Biochemist: The target is a cold-shock protein from Pseudomonadota.

Target sequence: MPNGRVKWFNDLKGFGFIEPDGGGPDIFAHFSAIAMEGFKTLKEGARVSYEVNEGPKGLLATNIRTADASPVASSEAPPAA

Starting antibody Fv, numbered sequentially along each chain: VH: QVQLVQSGAEVKKPGSSVKVSCKASGGNFIKQSYSWVRQAPGQGLEWMGWIIPIADITNYAQKFQGRVIITADESSNTAYMELNSLKSEDTAVYYCAKNRRQRPRRYAGDDPDNEEIWGQGTMVTVSS VL: DIVLTQTPLSLPVSLGDQASISCRSSQSLLQSNGVTHLHWYLQKPGQSPKLLIYKVSERYSGVPDRFSGSGSGTDFTLKISRVEAEDLGVYFCSQEINRSSRTFGAGTKLELK

Predicted structure:
């Protein structure tokens, strides 16, 4: 699954662009493609994973997810020495 | 620097249609969003809709739903607004505007697409 | 649609006066993400509108600090601390919440007494 960083996101109009890790053209991100509850938006500079599809005039991101802490990660304990 | 230049004034008869053009120069046309706003003589501002050309996404004000068509042509960097079934109350100046990106200036050196830019307006007169 | 009511509709002033313009919304403009997209525009005769204030209180580029915006929820105010001749014209408030539709107030004409 590709990863990148939000280049910018217009909260008012609900769209922006992702810079892919490793380069290449910017990927269009629409708020409807964001996998989150509540008001769907992205913050400039946020780490994201996404899928890439061809759109009418360029690449579009789908299934956009922010890099959130996993709930399972909170159950980790240091190994007993 | 982004500039928006609109087509010239038009005089139309009731029942006809008008298509106003809005040519962008500078910036990156398809990666922005564009709004259309009108103003009847001596009146306030009335939003009609907007478009995001790269994804061909539009949103229309309910008042104009079914009468307005907003499109964009990437090859000419031009947005269009077509208003059908014209009535005398459609007499107005029609503006296009490029929406601002809402990005803090401290992150971009020179970002010409972060500004809100308005076209000069197009007078459309509907009279019998 | 969200209705924005501006008062006064006409505001006669002398140069150097302080001016205050009110914009009241028919419903709260606070989005669930805590942002309020309430904006102020100035339109001079024969010109297109120009953005002055966005998101309630953020001055747009090149706007002098004598302009300030405030408010929350349904009640918003634009203040001009010392009116200059270049400030004369019609002021509009505008809202664009929840990415649905945009509306404008009817305008307030700032004019010389």
């Amino acid at each position: 699954m590709p990863n990148g960083r939000v280049k910018w996101f217009n909260d008012l109009k609900g769209f922006g662009f992702i810079e892919p890790d490793g380069g290449g053209p910017d990927i269009f991100a629409h708020f409807s493609a964001i996998a989150m509850e509540g008001f769907k938006t992205l913050k400039e500079g946020a780490r994201v994973s996404y899928e890439v599809n061809e759109g009418p005039k360029g690449l579009l991101a789908t299934n956009i997810r922010t890099a959130d802490a996993s709930p399972v990660a909170s159950s980790e304990a240091p190994p007993a020495a | 620097q982004v500039q928006l230049v609109q087509s010239g004034a038009e005089v139309k008869k009731p029942g006809s249609s008008v298509k106003v053009s809005c040519k962008a120069s500078g910036g990156n046309f398809i990666k922005q969003s564009y709004s259309w706003v009108r103003q009847a003589p001596g009146q306030g501002l009335e939003w009609m809709g907007w478009i995001i050309p790269i994804a061909d996404i539009t949103n229309y004000a309910q008042k104009f739903q079914g009468r307005v068509i907003i499109t964009a042509d990437e090859s000419s960097n031009t947005a269009y607004m077509e208003l059908n079934s014209l009535k005398s109350e459609d007499t107005a100046v029609y503006y296009c505007a490029k929406n601002r990106r809402q990005r803090p200036r401290r992150y971009a050196g020179d970002d010409p697409d972060n500004e809100e830019i308005w076209g000069q307006g197009t007078m459309v007169t509907v009279s019998s | 649609d969200i209705v924005l009511t501006q008062t006064p509709l006409s505001l006669p002033v002398s140069l150097g006066d302080q001016a205050s313009i009110s914009c009241r919304s028919s419903q709260s403009l606070l989005q669930s993400n805590g942002v309020t997209h309430l904006h102020w525009y100035l339109q001079k005769p024969g010109q297109s509108p120009k953005l002055l204030i966005y998101k309630v209180s953020e001055r747009y580029s090149g706007v002098p600090d004598r302009f300030s915006g405030s408010g929350s929820g349904t009640d918003f105010t634009l203040k001009i601390s010392r009116v200059e001749a270049e400030d004369l014209g019609v002021y509009f408030c505008s809202q664009e919440i929840n990415r649905s539709s945009r509306t404008f107030g009817a305008g307030t004409k700032l004019e010389l007494k």

Structural biologist: All the structures and binding effects here come from prediction, not from laboratory measurement.

Biochemist: With H: and L: marking the antibody's heavy and light chains, and target residues unprefixed, what does H:Q102W + H:R103H do in CDR-H3?

Structural biologist: That candidate is expected to be a much weaker binder. The glutamine only grazes N10, D11 and L12, and the bulkier tryptophan finds little more to hold. The histidine loses the arginine's salt bridge to E44, and H:Y107 leaves E44 too. Either mutation could be responsible, and the starting design remains the current lead.

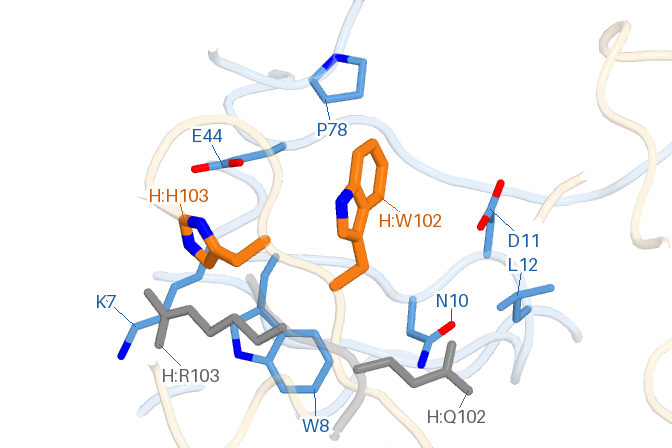
H:Q102W + H:R103H near W8, N10, D11 and E44, with old side chains gray, new ones orange and target residues blue. These views use one predicted model apiece and draw its polar contacts as dashes; only those that persist from model to model count as bonds in the text.

Biochemist: What about H:N99D in CDR-H3 + L:H37Q in CDR-L1?

Structural biologist: The pair is predicted to improve binding and becomes the current lead. The asparagine simply rests against K13, whereas aspartate adds a salt bridge to that lysine, a plausible source of the gain. The glutamine touches L12 as the histidine does, and H:R100 now reaches L12 too. The gain comes even though H:R103 and H:Y107 let go of E44.

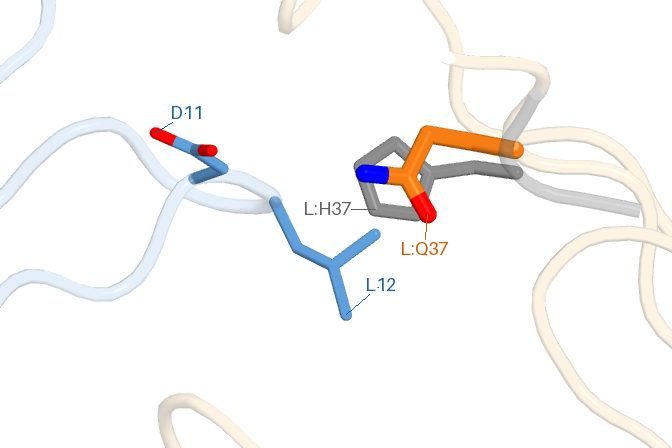
L:H37Q beside D11 and L12.

Biochemist: And H:W50E in CDR-H2 + H:D99Y?

Structural biologist: It is predicted to bind more weakly than the current lead. Glutamate replaces the tryptophan's packing against K13 with a salt bridge, while tyrosine gives up the aspartate's bridge and leans on L12 and K13. Acid and aromatic have effectively traded places, so their arrangement around the lysine seems to matter.

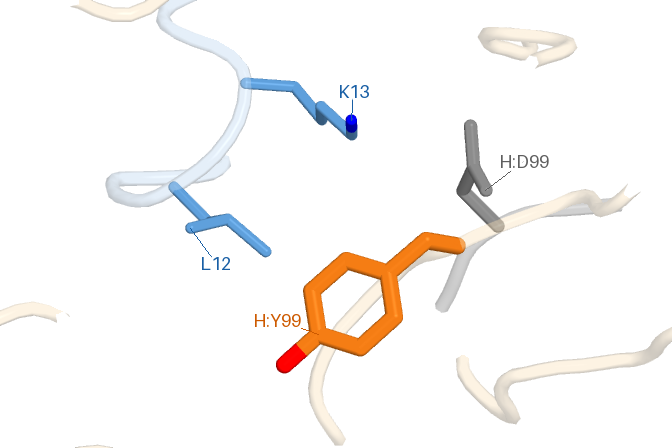
H:D99Y with L12 and K13.

Biochemist: Suppose we take H:D99N + L:Q37Y.

Structural biologist: The expected result is a weaker binder. The tyrosine keeps the L12 contact and adds packing and a hydrogen bond with D11, but the neutral asparagine cannot form the salt bridge to K13. L:R99 also loses its bridge to D11. This fits a preference for an acid at H:99, though neither mutation is isolated.

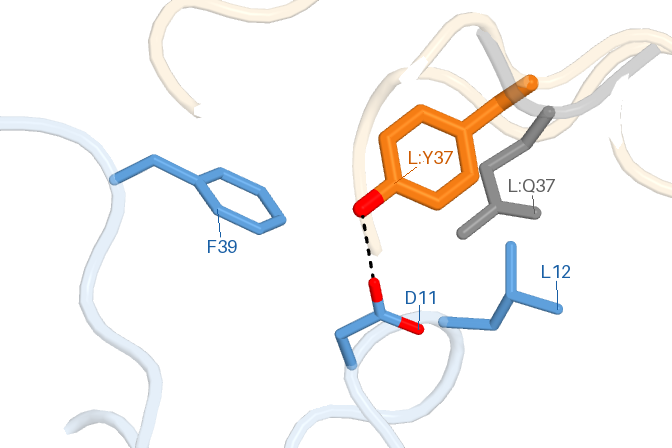
L:Q37Y among D11, L12 and F39.

Biochemist: How does L:R99Y, in CDR-L3, fare alone?

Structural biologist: This candidate is predicted to bind more tightly, and it is the new current lead. Tyrosine gives up the arginine's salt bridge and backbone hydrogen bond with D11. It keeps the hydrogen bond to the K40 backbone and the packing on K13, G14, F31 and F39, and adds packing on D11 and L12. A ring probably suits this partly aromatic pocket better than a charge. Meanwhile, H:Q102 gains contacts with D11 and L12.

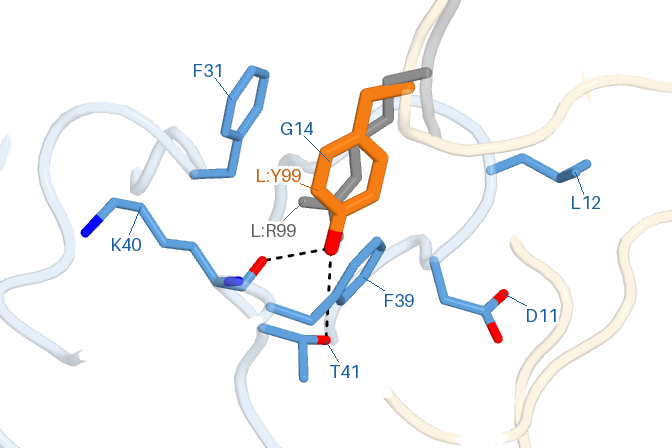
L:R99Y surrounded by D11, L12, G14, F31, F39 and K40.

Biochemist: What happens with H:I54L in CDR-H2 + H:R101M in CDR-H3?

Structural biologist: Together they are predicted to impair binding. Leucine retains the isoleucine's contacts with F17 and F28 but misses K57, perhaps because it branches differently. Methionine extends the arginine's W8 contact to N10 and F15. Elsewhere, H:R103 and H:Y107 lose hold of E44, and H:D111 pairs with K7 but comes close to the like-charged D26.

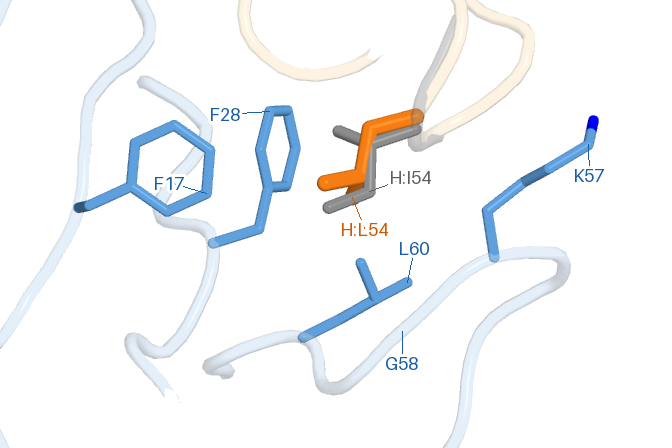
H:I54L near F17, F28 and K57.

Biochemist: What of H:R101W + L:E96Y, the latter in CDR-L3?

Structural biologist: That is expected to be a far weaker binder. Tryptophan lies against W8, as arginine does. Tyrosine preserves the glutamate's contact with L12 but cannot make its salt bridge to K13. I suspect the missing charge, since every candidate so far that removes an acid from K13 falls behind, although the tryptophan may contribute.

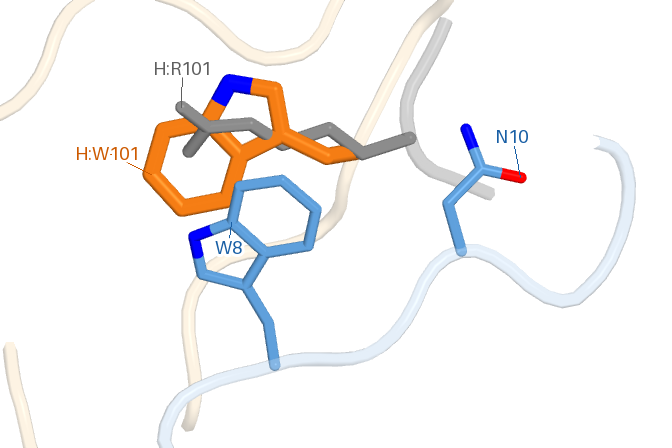
H:R101W beside W8 and N10.

Biochemist: And H:S35Y, by CDR-H1, + H:P53W in CDR-H2?

Structural biologist: Binding is predicted to be greatly impaired. Tyrosine, like serine, hardly reaches K13. Where proline only brushes K57, tryptophan packs against it and makes a hydrogen bond through its own backbone. However, H:Q102 loses D11 and L12, and H:R103 loses W8. Two large rings replacing small residues may disturb how the loops sit.

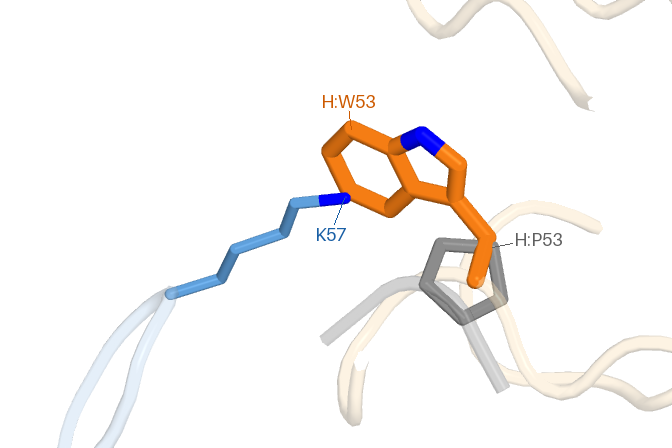
H:P53W next to K57.

Biochemist: How about H:S33A in CDR-H1 + H:I52T in CDR-H2?

Structural biologist: This one is predicted to bind more weakly. Alanine keeps the serine's F15 contact and adds K13. Isoleucine spans F15 and F28, however, while the smaller, polar threonine reaches only F15. Poorer coverage of those rings is a likely cost, and H:R100 also loses its backbone hydrogen bond to N10.

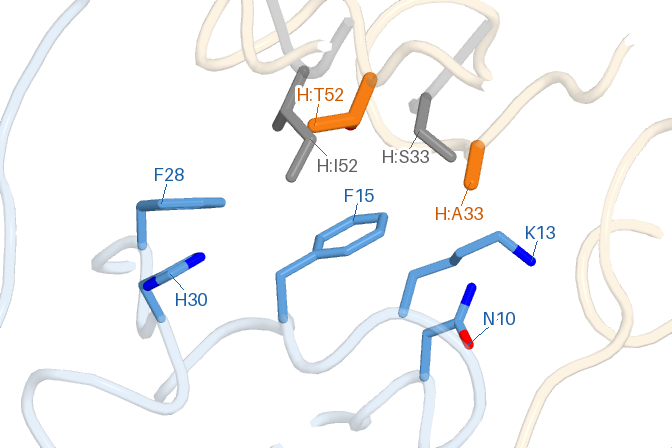
H:S33A + H:I52T facing K13, F15 and F28.

Biochemist: What does H:Y107F do in CDR-H3?

Structural biologist: Predicted binding is essentially unchanged, so the current lead keeps its tyrosine. Both rings rest against E44, which suggests the hydroxyl contributes little in this pose.

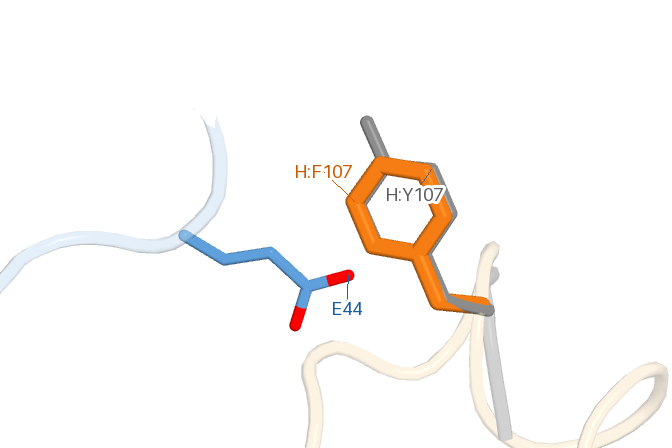
H:Y107F alongside E44.

Biochemist: And H:P53W + H:I57S, both in CDR-H2?

Structural biologist: The candidate is expected to be a much weaker binder. This time the tryptophan makes no lasting contact with the target. Serine, short and polar, loses the isoleucine's packing on F28 and the target's H30. That loss could matter, but the tryptophan also accompanies a large drop with H:S35Y, so both mutations are suspect.

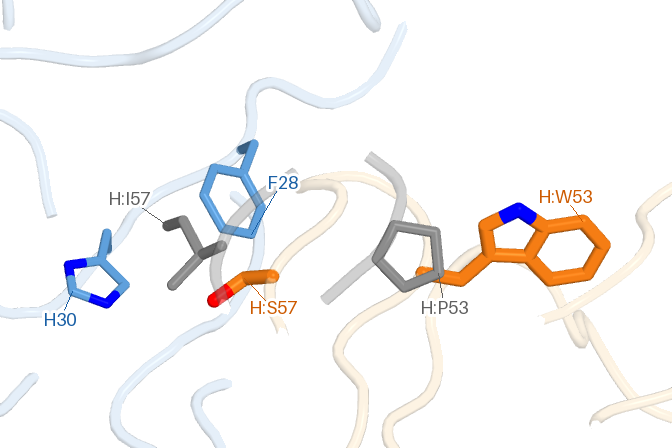
H:I57S + H:P53W, shown with the target's F28 and H30.

Biochemist: Where does H:R101Y + L:Q31I, the latter in CDR-L1, leave us?

Structural biologist: With a design predicted to bind more weakly. Tyrosine keeps W8 and adds N10, and isoleucine meets F39 just as glutamine does, so the direct contacts don't explain the decline. The cost may be indirect, since H:Q102 loses D11 and L12 and H:R103 loses its salt bridge to E44.

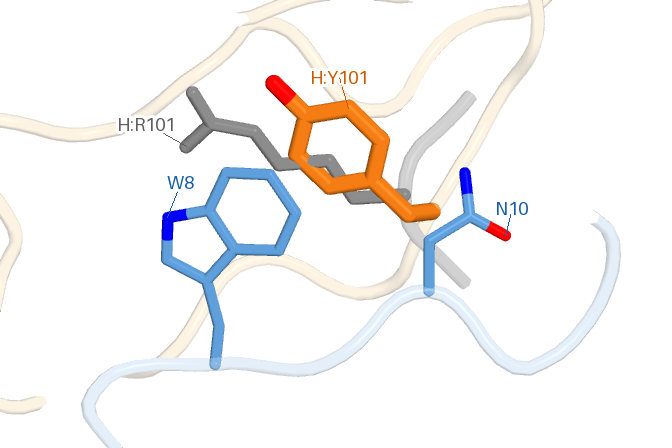
H:R101Y near W8 and N10.

Biochemist: What about H:I52F by itself?

Structural biologist: It is predicted to impair binding severely. Phenylalanine touches F15 and F28, the same partners as isoleucine, yet H:I30 slips off K57 and H:Q102 off D11 and L12. I infer that the larger ring fits poorly and shifts the surrounding interface. Considering threonine as well, this position seems to need a particular size and shape along with hydrophobicity.

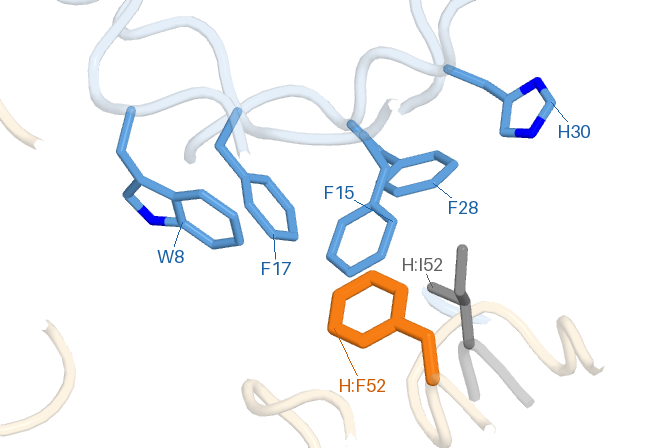
H:I52F among W8, F15, F17 and F28.

Biochemist: And H:I52M + L:Q37W?

Structural biologist: That pair is expected to make a far weaker binder, and the prediction yields no reliable arrangement of the complex. In the current lead, the isoleucine covers F15 and F28, while the glutamine touches L12 and hydrogen-bonds to the D11 backbone. A flexible methionine or a bulky tryptophan could upset those fits, but there are no trustworthy new contacts to interpret.

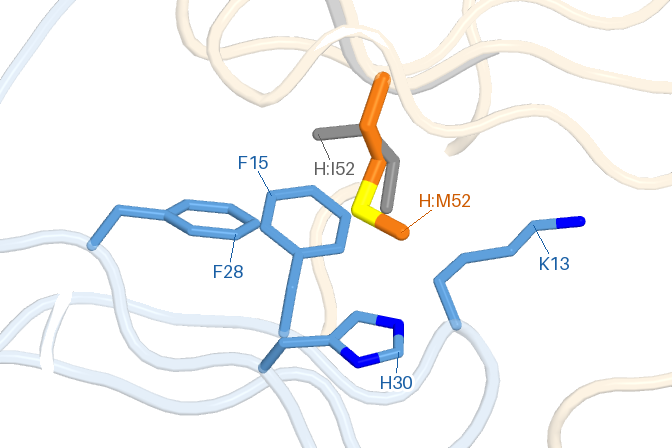
H:I52M, drawn with the target's K13, F15, F28 and H30.

Biochemist: What comes of H:R101T + L:Y99R?

Structural biologist: A weaker binder is expected. Threonine loses the arginine's packing on W8 and scarcely reaches N10. Restoring arginine at L:99 recovers the D11 salt bridge but gives up the tyrosine's packing on D11 and L12. That agrees with the earlier predicted preference for tyrosine, though the shorter side chain at H:101 may add to the loss.

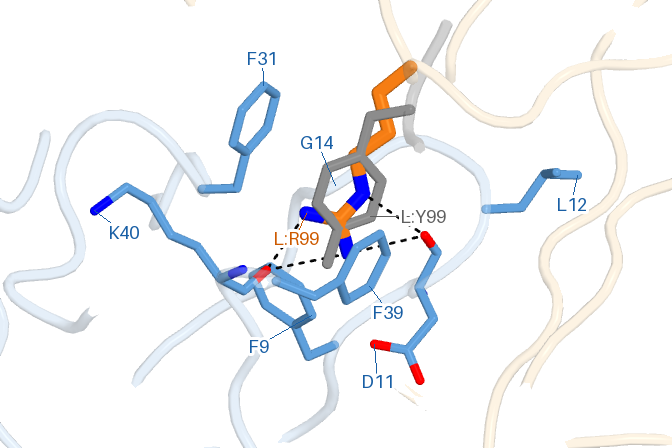
L:Y99R among D11, L12, G14, F31, F39 and K40.

Biochemist: How does L:N98V + L:Y99M, both in CDR-L3, compare?

Structural biologist: It is predicted to bind much more weakly. Valine packs on D11, L12 and F39, where asparagine only skims F39. Methionine keeps K13, G14 and F31 and gains P78 and a backbone hydrogen bond with L12, but loses F39 and the hydrogen bond to K40. A flexible, nonpolar chain may be a poor substitute for a ring carrying a hydroxyl.

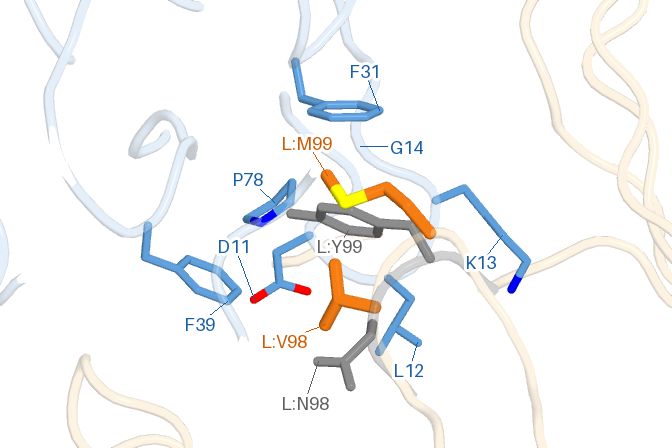
L:Y99M + L:N98V near D11, L12, F31, F39 and P78.

Biochemist: And H:Q102I + L:Y99W?

Structural biologist: These are predicted to impair binding sharply. Isoleucine cannot make the glutamine's hydrogen bond to D11 and also leaves L12. Tryptophan occupies much the same pocket as tyrosine, but hydrogen-bonds to the backbone of D11 instead of K40. H:R103 and H:Y107 also lose E44. The missing polar group, the larger ring or both could account for the drop.

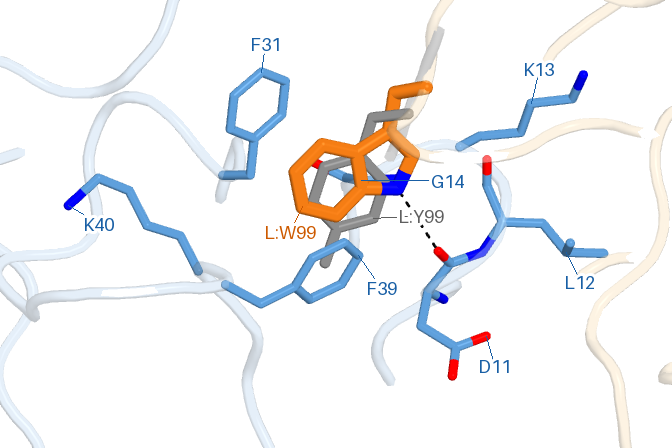
L:Y99W with D11, L12, F31, F39 and K40.

Biochemist: What about H:P53V + H:P104S, replacing prolines in CDR-H2 and CDR-H3?

Structural biologist: This candidate is predicted to bind more tightly and becomes the current lead. Serine hydrogen-bonds to E44, which the proline barely reaches. Valine stays at the fringe of K57, but neighbouring H:I54 gains a backbone hydrogen bond with K57 and packing on G58. Removing the prolines may let both loops settle differently, even though H:R103 loses W8 and E44 and H:Q102 loses L12. The two contributions cannot be separated.

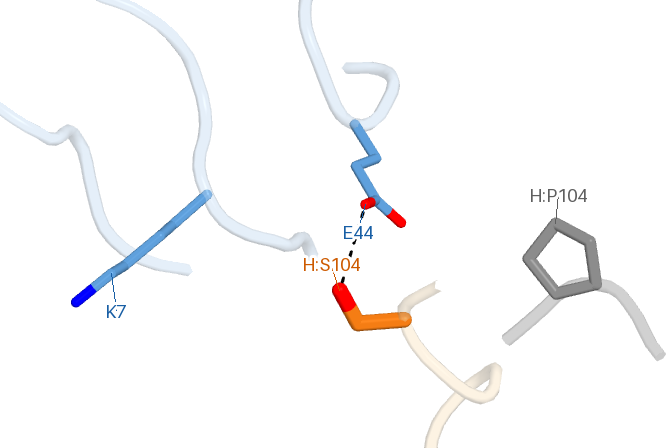
H:P104S near K7 and E44, with the old binder laid onto the new pose.

Biochemist: Which design is best overall?

Structural biologist: That one, carrying H:P53V + H:N99D + H:P104S + L:H37Q + L:R99Y. It is expected to be a much stronger binder than the starting design, and its interface is predicted with confidence.

Final sequence: VH: QVQLVQSGAEVKKPGSSVKVSCKASGGNFIKQSYSWVRQAPGQGLEWMGWIIVIADITNYAQKFQGRVIITADESSNTAYMELNSLKSEDTAVYYCAKDRRQRSRRYAGDDPDNEEIWGQGTMVTVSS VL: DIVLTQTPLSLPVSLGDQASISCRSSQSLLQSNGVTQLHWYLQKPGQSPKLLIYKVSERYSGVPDRFSGSGSGTDFTLKISRVEAEDLGVYFCSQEINYSSRTFGAGTKLELK

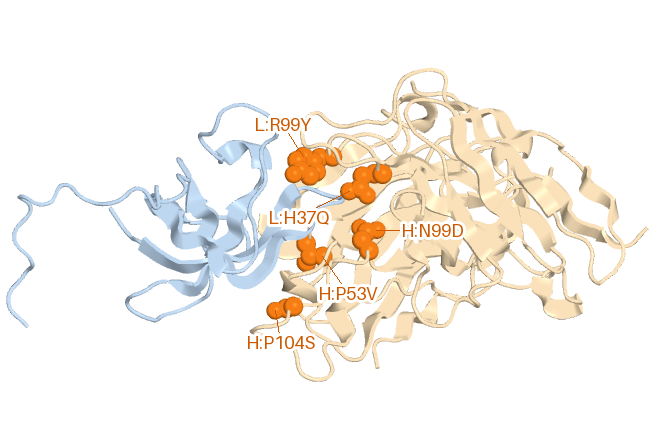
The whole final complex, with the target pale blue, the binder pale orange and side chains that differ from the start as orange spheres.

Biochemist: So what does this target want from a binder?

Structural biologist: The predictions favor branched hydrophobic side chains over its exposed rings: H:I52 on F15 and F28, H:I54 on F17 and F28, and H:I57 on F28 and the target's H30. They favor two acids, H:D99 and L:E96, around K13, with H:W50 packed alongside. Tyrosine is preferred at L:99, where it meets F31 and F39 and hydrogen-bonds to the K40 backbone.

Around those, the best design keeps the long H:R101 against W8, L:Q37 bonded to the D11 backbone, and the small, polar H:S104 bonded to E44. H:K31 pairs with D26, and H:D56 and H:E74 with K57.

The predictions argue against removing the acids at K13, resizing H:I52, or putting tryptophan at positions with little target contact, such as H:53. Most of that evidence comes from paired mutations, so it is firmest for L:Y99 over arginine and H:I52 over phenylalanine. Both suggest that a side chain's fit counts for more than simply supplying a charge or extra bulk.